Interviewer: The target is a bacterial glutaredoxin, with this sequence: MPPVVIYTTAWCPYCIRAKQLLQRKGVDFQEIACDGKPELRAELARKAGSTTVPQIWIGETHVGGCDDLHALERAGKLDALLSA

The starting design is a 93-residue minibinder: GGEGEEEEEKRDRLMRLMHRLQRDIEREAEENPMTAEVVARVIRRFIRRFASRSSDAEELLRKLDEIVKTSGGNPQAVFYNFYLLFLSFILNQ

Structure prediction before any mutation:
Amino acid sequence: MPPVVIYTTAWCPYCIRAKQLLQRKGVDFQEIACDGKPELRAELARKAGSTTVPQIWIGETHVGGCDDLHALERAGKLDALLSA
Amino acid sequence: GGEGEEEEEKRDRLMRLMHRLQRDIEREAEENPMTAEVVARVIRRFIRRFASRSSDAEELLRKLDEIVKTSGGNPQAVFYNFYLLFLSFILNQ
């Protein structure tokens, strides 16, 4: 199973919703909490091209945010990506 | 002016209100440890500013009390479950 990483903040409903989908899939994801850490937001700008959260990687694939993750699930593609 | 404009205004209002709530919670977190009761206090203040009708405020406040009781002391659970409640409330008006 590829590593799964999600960048979050504590009071972001989309972050909570994205984590709930990953939890339902039984994924051991790494959460990087950006609260009070502007260097992590700068890292997102470099890696994702955006400072918004959530931002999700599955292995080498930058999935994007909550809507992107759910779009993969709706398309039936998320399980395959998680199993790669 | 039509029905489409009214729906777009409702969505814009929702986004502005949720952003305001998030900012209020973030400001509180800078000064205080965030417990379920602290989050609930911020949300109660938000409800009173948002709800123009007292019956809407009372309904939201009653349901928030239920959320707090079932949260297990988890402040993020209180926030998220209120987010879901509020989204449903706005979309059903």

How does it sit?

Designer: Every structure and binding outcome here is a prediction from a modelled interface, not a measurement. The binder surrounds the target's Trp11, a loop residue, with Gln22 and Ile25 from helix 1, Met34 from a loop, Val39 from helix 2, and Pro75, Gln76 and Phe79 from helix 4. Gln22 and Gln76 hydrogen-bond to the backbone of the target's Trp11 and Ala10, respectively. The binder's Phe79, Tyr80 and Tyr83 meet the target's Pro13, and Tyr80 also reaches its Ile16 and Gln20.

Interviewer: Would Q22L leave the binder binding any differently from this baseline?

Designer: Yes, more weakly, the prediction says. Leucine still touches the target's Trp11 but cannot make glutamine's backbone hydrogen bond, and the binder's Pro75 loses that tryptophan too. Those losses seem to outweigh Gln76's new contacts with the target's Ile16 and Lys19. Gln22 stays.

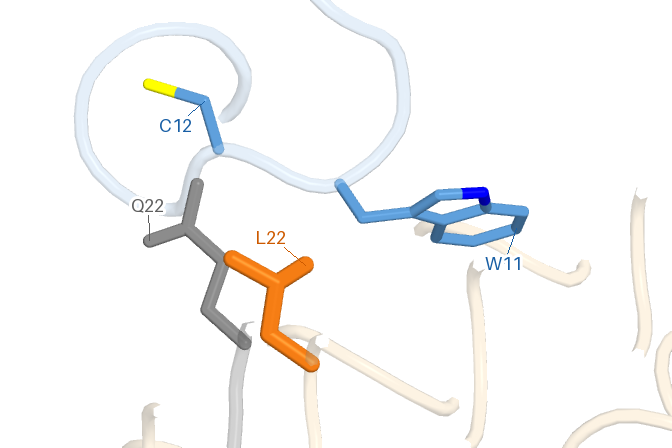
Q22L beside the target's Trp11 and Cys12, with the old side chain gray, the new one orange and target residues blue. Throughout, dashed lines are the polar contacts of just the one model drawn; the description keeps to bonds found in a majority of the models.

Interviewer: Is the I25T variant expected to bind worse?

Designer: No, about equally. Threonine is smaller and more polar but keeps the contact with the target's Trp11, which the binder's Glu26 now also touches. The position appears to tolerate this, and the baseline is unchanged.

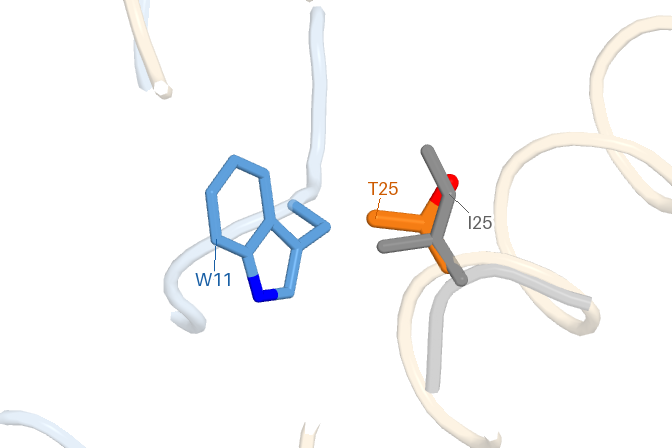
I25T beside the target's Trp11.

Interviewer: Describe the change in predicted affinity from S55P.

Designer: It rises, giving a new baseline. Position 55, in helix 3, has no lasting target contact with either residue, so any effect is presumably indirect, perhaps through proline stiffening the backbone. The interface shifts: the binder's Met15 gains the target's Pro13 and Tyr14, while its Arg11 comes near the target's like-charged Arg17. Pro75 leaves the target's Trp11, Tyr80 leaves its Pro13, and Gln76 loses the hydrogen bond to its Ala10.

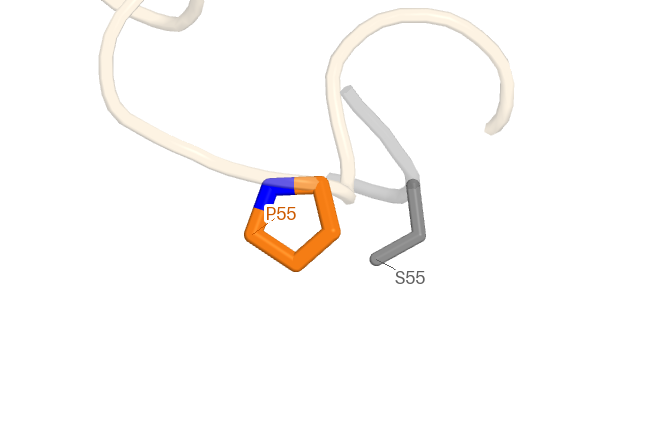
S55P, with the old binder laid onto the new pose and no target residue close enough to draw.

Interviewer: Does predicted binding get worse or better with M15F and Q22V together?

Designer: Much worse, so both are dropped. Met15, in helix 1, lies against the target's Pro13, Tyr14 and Arg17, whereas the stiffer phenylalanine finds no stable contact. Valine at 22 keeps the target's Trp11 but gives up the hydrogen bond and the contact with Pro13. Either edit could be responsible.

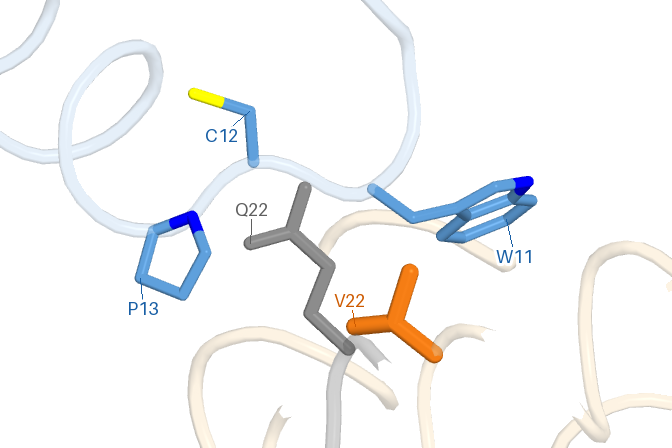
Q22V beside the target's Trp11, Cys12 and Pro13.

Interviewer: Would M15Q bind any differently from the baseline?

Designer: Yes, it is predicted to bind more weakly. Glutamine is about as long as methionine but polar, and holds none of its contacts. The binder's Met18 and Gln22 also come away from the target's Pro13, although Tyr80 regains it. This suggests the patch prefers a nonpolar partner, and Met15 stays.

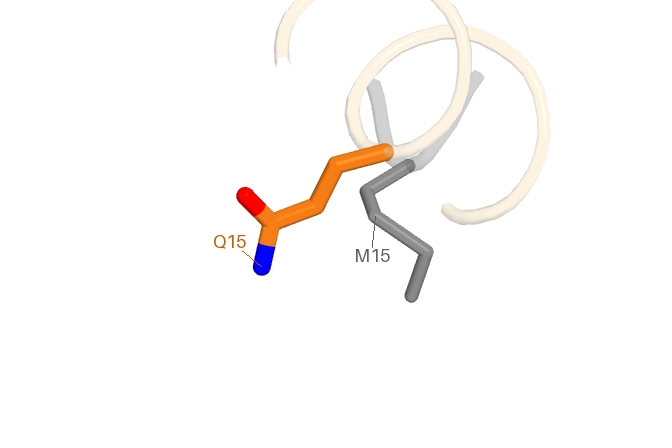
M15Q, with the old binder laid onto the new pose and no target residue near enough to show.

Interviewer: Is Y80K going to bind worse?

Designer: No, better in the model, and it joins the baseline. Tyr80 rests against the target's Ile16, while lysine only grazes Ile16 and Gln20. The contacts don't explain the gain.

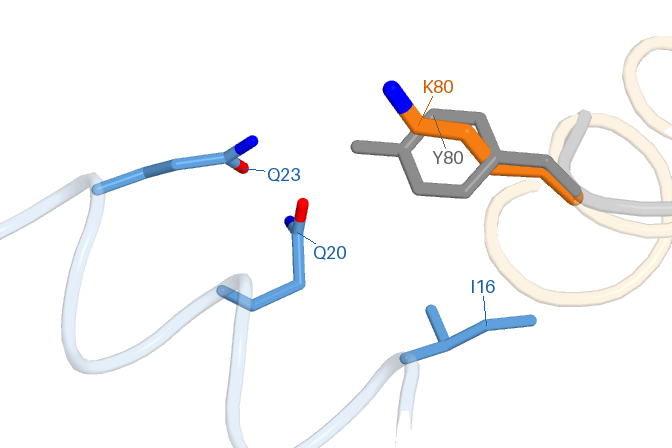
Y80K near the target's Ile16, Gln20 and Gln23.

Interviewer: What does N74D do to predicted affinity?

Designer: It holds steady, so Asn74 remains. This loop position has no persistent target contact, with or without the negative charge. Elsewhere, the binder's Lys80 settles against the target's Ile16 and Gln76 leaves its Ala10.

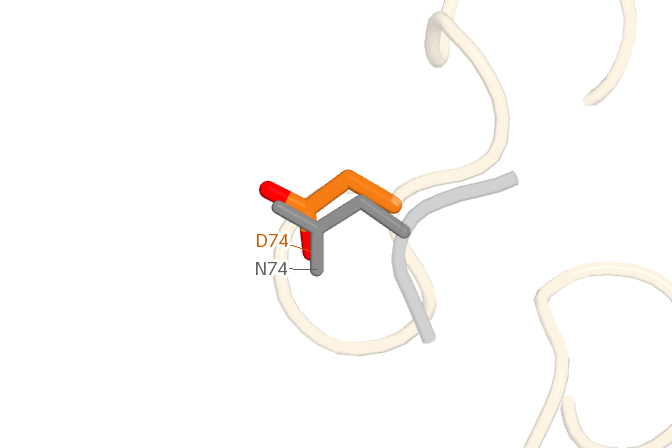
N74D, with no target residue close enough to draw.

Interviewer: Can you tell me whether binding gets worse or better with R11M and L84N?

Designer: Better, by the prediction, and both enter the baseline. In helix 1, the binder's Arg11 puts a positive charge near the target's Arg17; methionine removes that charge and lies against the arginine. In helix 4, Leu84 only brushes the target's Gln20, whereas asparagine hydrogen-bonds to it. The binder's Tyr83 also gains the target's Pro13. Both edits make chemical sense, but this round cannot divide the credit.

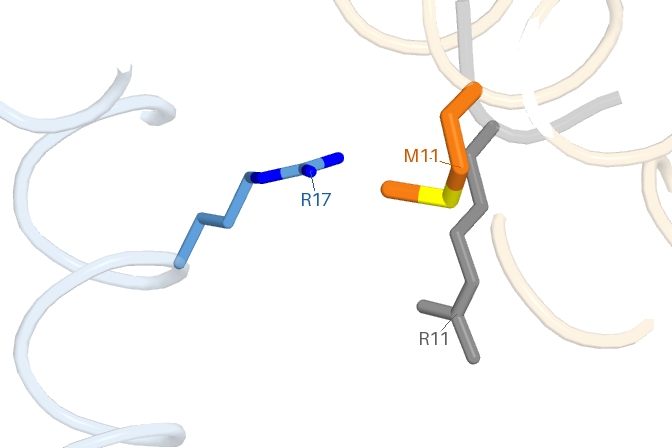
R11M beside the target's Arg17.

Interviewer: Would K80S with Y83H change how the binder binds?

Designer: Yes, modelled binding is far weaker, and neither is kept. Serine touches the target's Ile16, which lysine only skims, and histidine retains tyrosine's contacts with Pro13 and Ile16. The binder's Gln22 even recovers its backbone hydrogen bond, which the baseline has lost. So the contacts don't account for the drop. A smaller, more polar ring may cover this surface less well, but the edits are not separated.

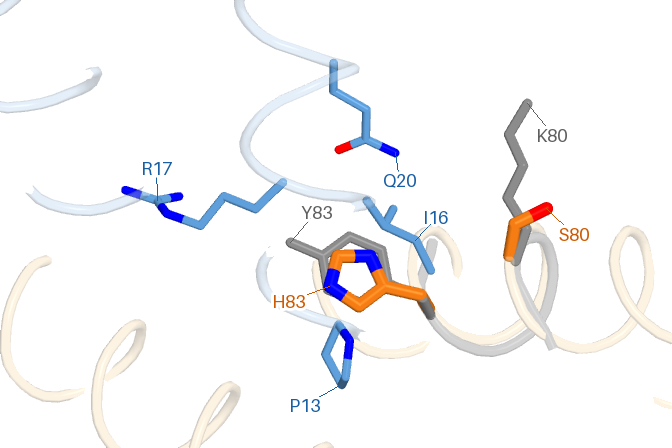
Y83H and K80S near the target's Pro13, Ile16, Arg17 and Gln20.

Interviewer: Is the M15E variant predicted to bind worse?

Designer: Yes, far worse. Glutamate forms a salt bridge with the target's Arg17 and a hydrogen bond with its Tyr14, but loses methionine's contact with Pro13 and sits near the target's negative Asp67. Repulsion and lost nonpolar contact probably cost more than the new bonds repay. The baseline stands.

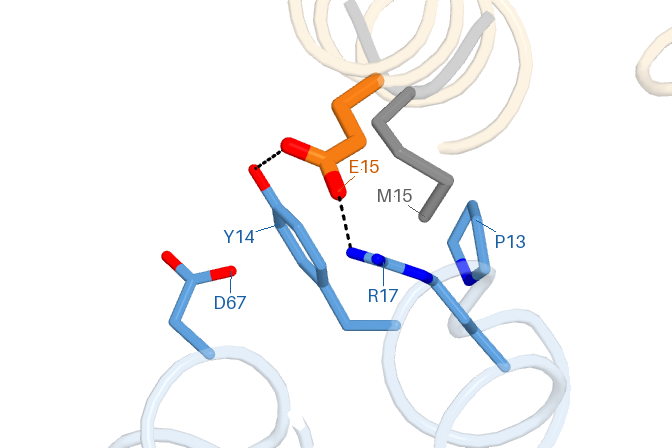
M15E among the target's Pro13, Tyr14, Arg17 and Asp67.

Interviewer: Describe the effect of M15V on predicted affinity.

Designer: It falls sharply, and methionine stays. Valine is nonpolar but short and branched, and reaches only the target's Tyr14, losing Pro13 and Arg17. Taken with the earlier rounds, this suggests position 15 needs length and flexibility as well as a greasy surface.

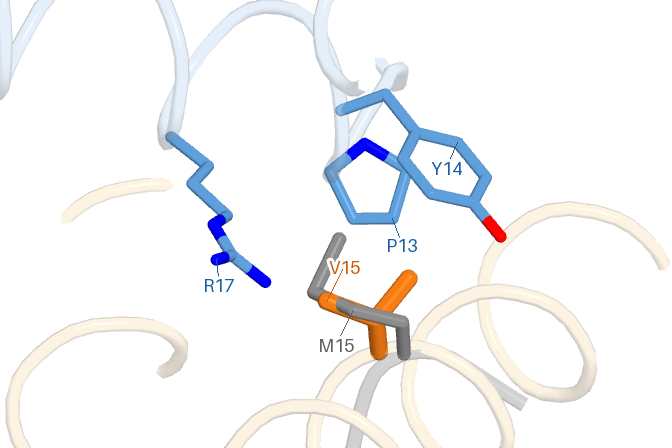
M15V near the target's Pro13, Tyr14 and Arg17.

Interviewer: Does binding get worse or better with E26D?

Designer: Most likely neither, going by the model, so Glu26 is retained. Both acids, in helix 1, only skim the target's Trp11. The binder's Gln22 regains its hydrogen bond to that residue and Pro75 touches it again, with no clear benefit.

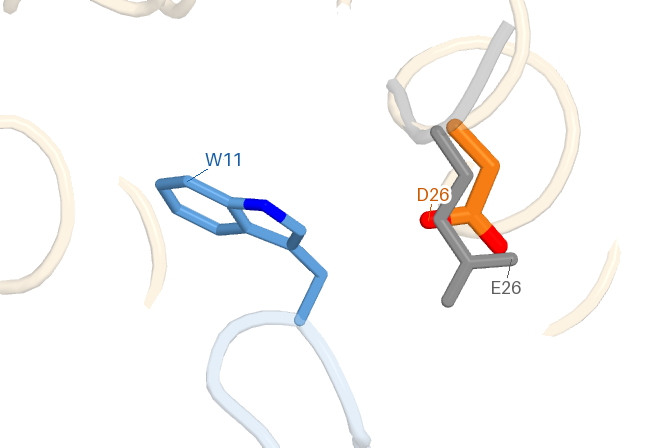
E26D near the target's Trp11.

Interviewer: Would M18V with F79L bind differently from the baseline?

Designer: Yes, far more weakly in the prediction, and both are discarded. In the baseline, Met18 in helix 1 touches the target's Pro13, and Phe79 spans its Trp11, Pro13 and Ile16. With both side chains smaller, the binder has no reliable placement, so there are no new contacts to read, and this round cannot say which edit matters.

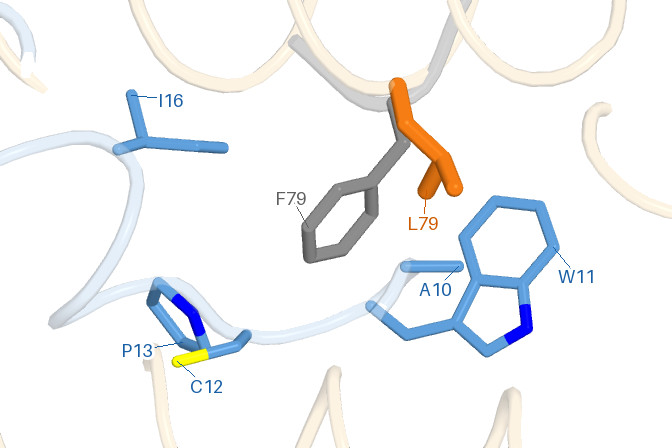
F79L, with the variant laid onto the earlier design's pose, near the target's Trp11, Pro13 and Ile16.

Interviewer: Is F79S expected to bind worse?

Designer: Yes, much worse, and again the model cannot place the binder with any certainty. A small polar serine presumably leaves a gap where the ring meets the target's Trp11, Pro13 and Ile16. Phe79 stays.

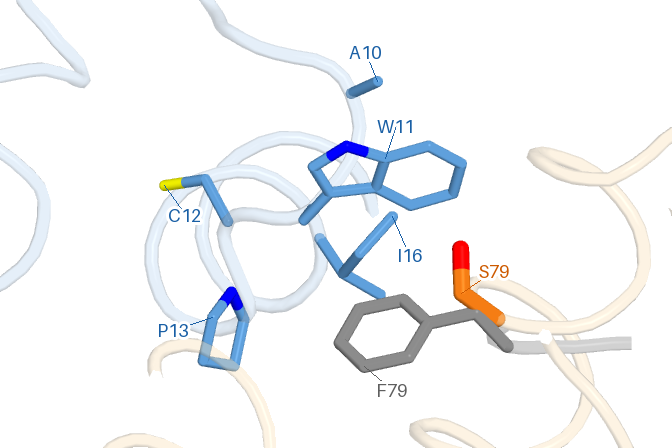
F79S near the target's Trp11, Pro13 and Ile16.

Interviewer: How does predicted affinity respond to H19F?

Designer: It is essentially unchanged, and so is the baseline. Histidine and phenylalanine at this helix 1 position each make only glancing contact with the target's Pro13, so a greasier ring seems to have little to work with.

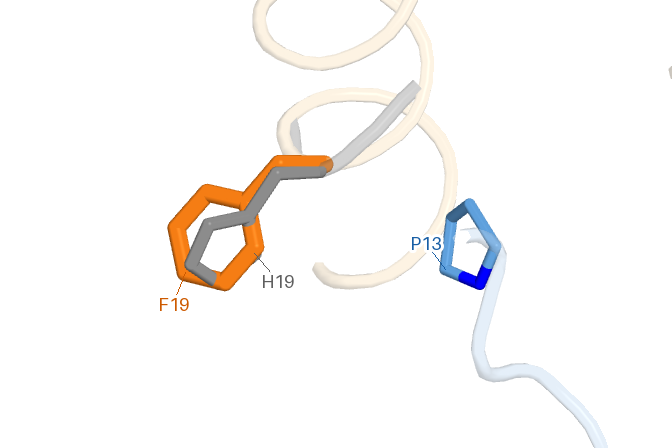
H19F near the target's Pro13.

Interviewer: And with F79L alone, is binding worse or better?

Designer: Far worse, as predicted, with no dependable pose, so it is dropped. This edit is enough for a large loss without M18V, whose own effect stays unknown. Leucine is hydrophobic, which suggests that bridging the target's Trp11, Pro13 and Ile16 takes the size or flat shape of the ring.

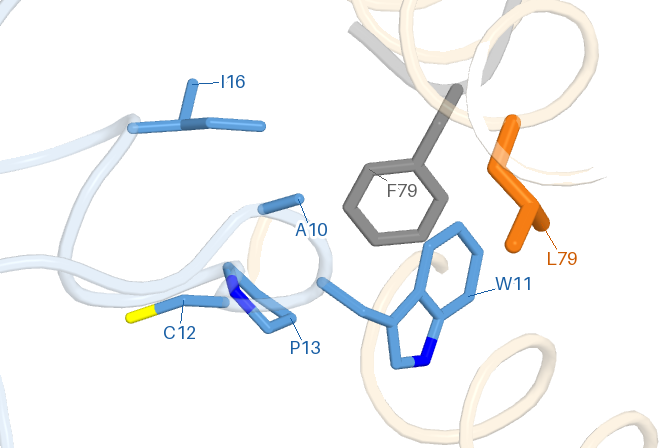
F79L beside the target's Ala10, Trp11, Cys12, Pro13 and Ile16.

Interviewer: Which design comes out best overall?

Designer: The one carrying R11M, S55P, Y80K and L84N. It is predicted to bind far better than the start, with a confidently modelled interface. Its sequence is: GGEGEEEEEKMDRLMRLMHRLQRDIEREAEENPMTAEVVARVIRRFIRRFASRSPDAEELLRKLDEIVKTSGGNPQAVFKNFYNLFLSFILNQ

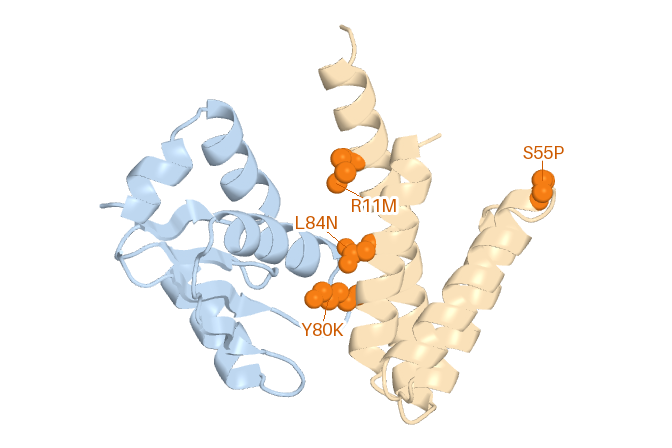
The whole final complex, with the target pale blue, the binder pale orange and side chains that differ from the start as orange spheres.

Interviewer: What does this target want from a binder?

Designer: The predictions favor close, mostly nonpolar cover of the target's Trp11, Pro13, Tyr14 and Ile16. On the binder, that means an aromatic ring at 79 and a long, flexible methionine at 15, supported by Met18 and Tyr83. Gln22, Ile25, Met34, Val39 and Gln76 enclose the tryptophan, and glutamine fares better than leucine at 22, although its hydrogen bond comes and goes.

At the edges, they favor, as a pair, an uncharged Met11 beside the target's Arg17 and a hydrogen-bonding Asn84 beside its Gln20. Pro55 and Lys80 help for less evident reasons, while positions 19, 25, 26 and 74 tolerate the edits tried.

They argue against shrinking Phe79, against making Ser80 and His83 together, and against a short, polar or acidic side chain at 15, even one that gains a salt bridge.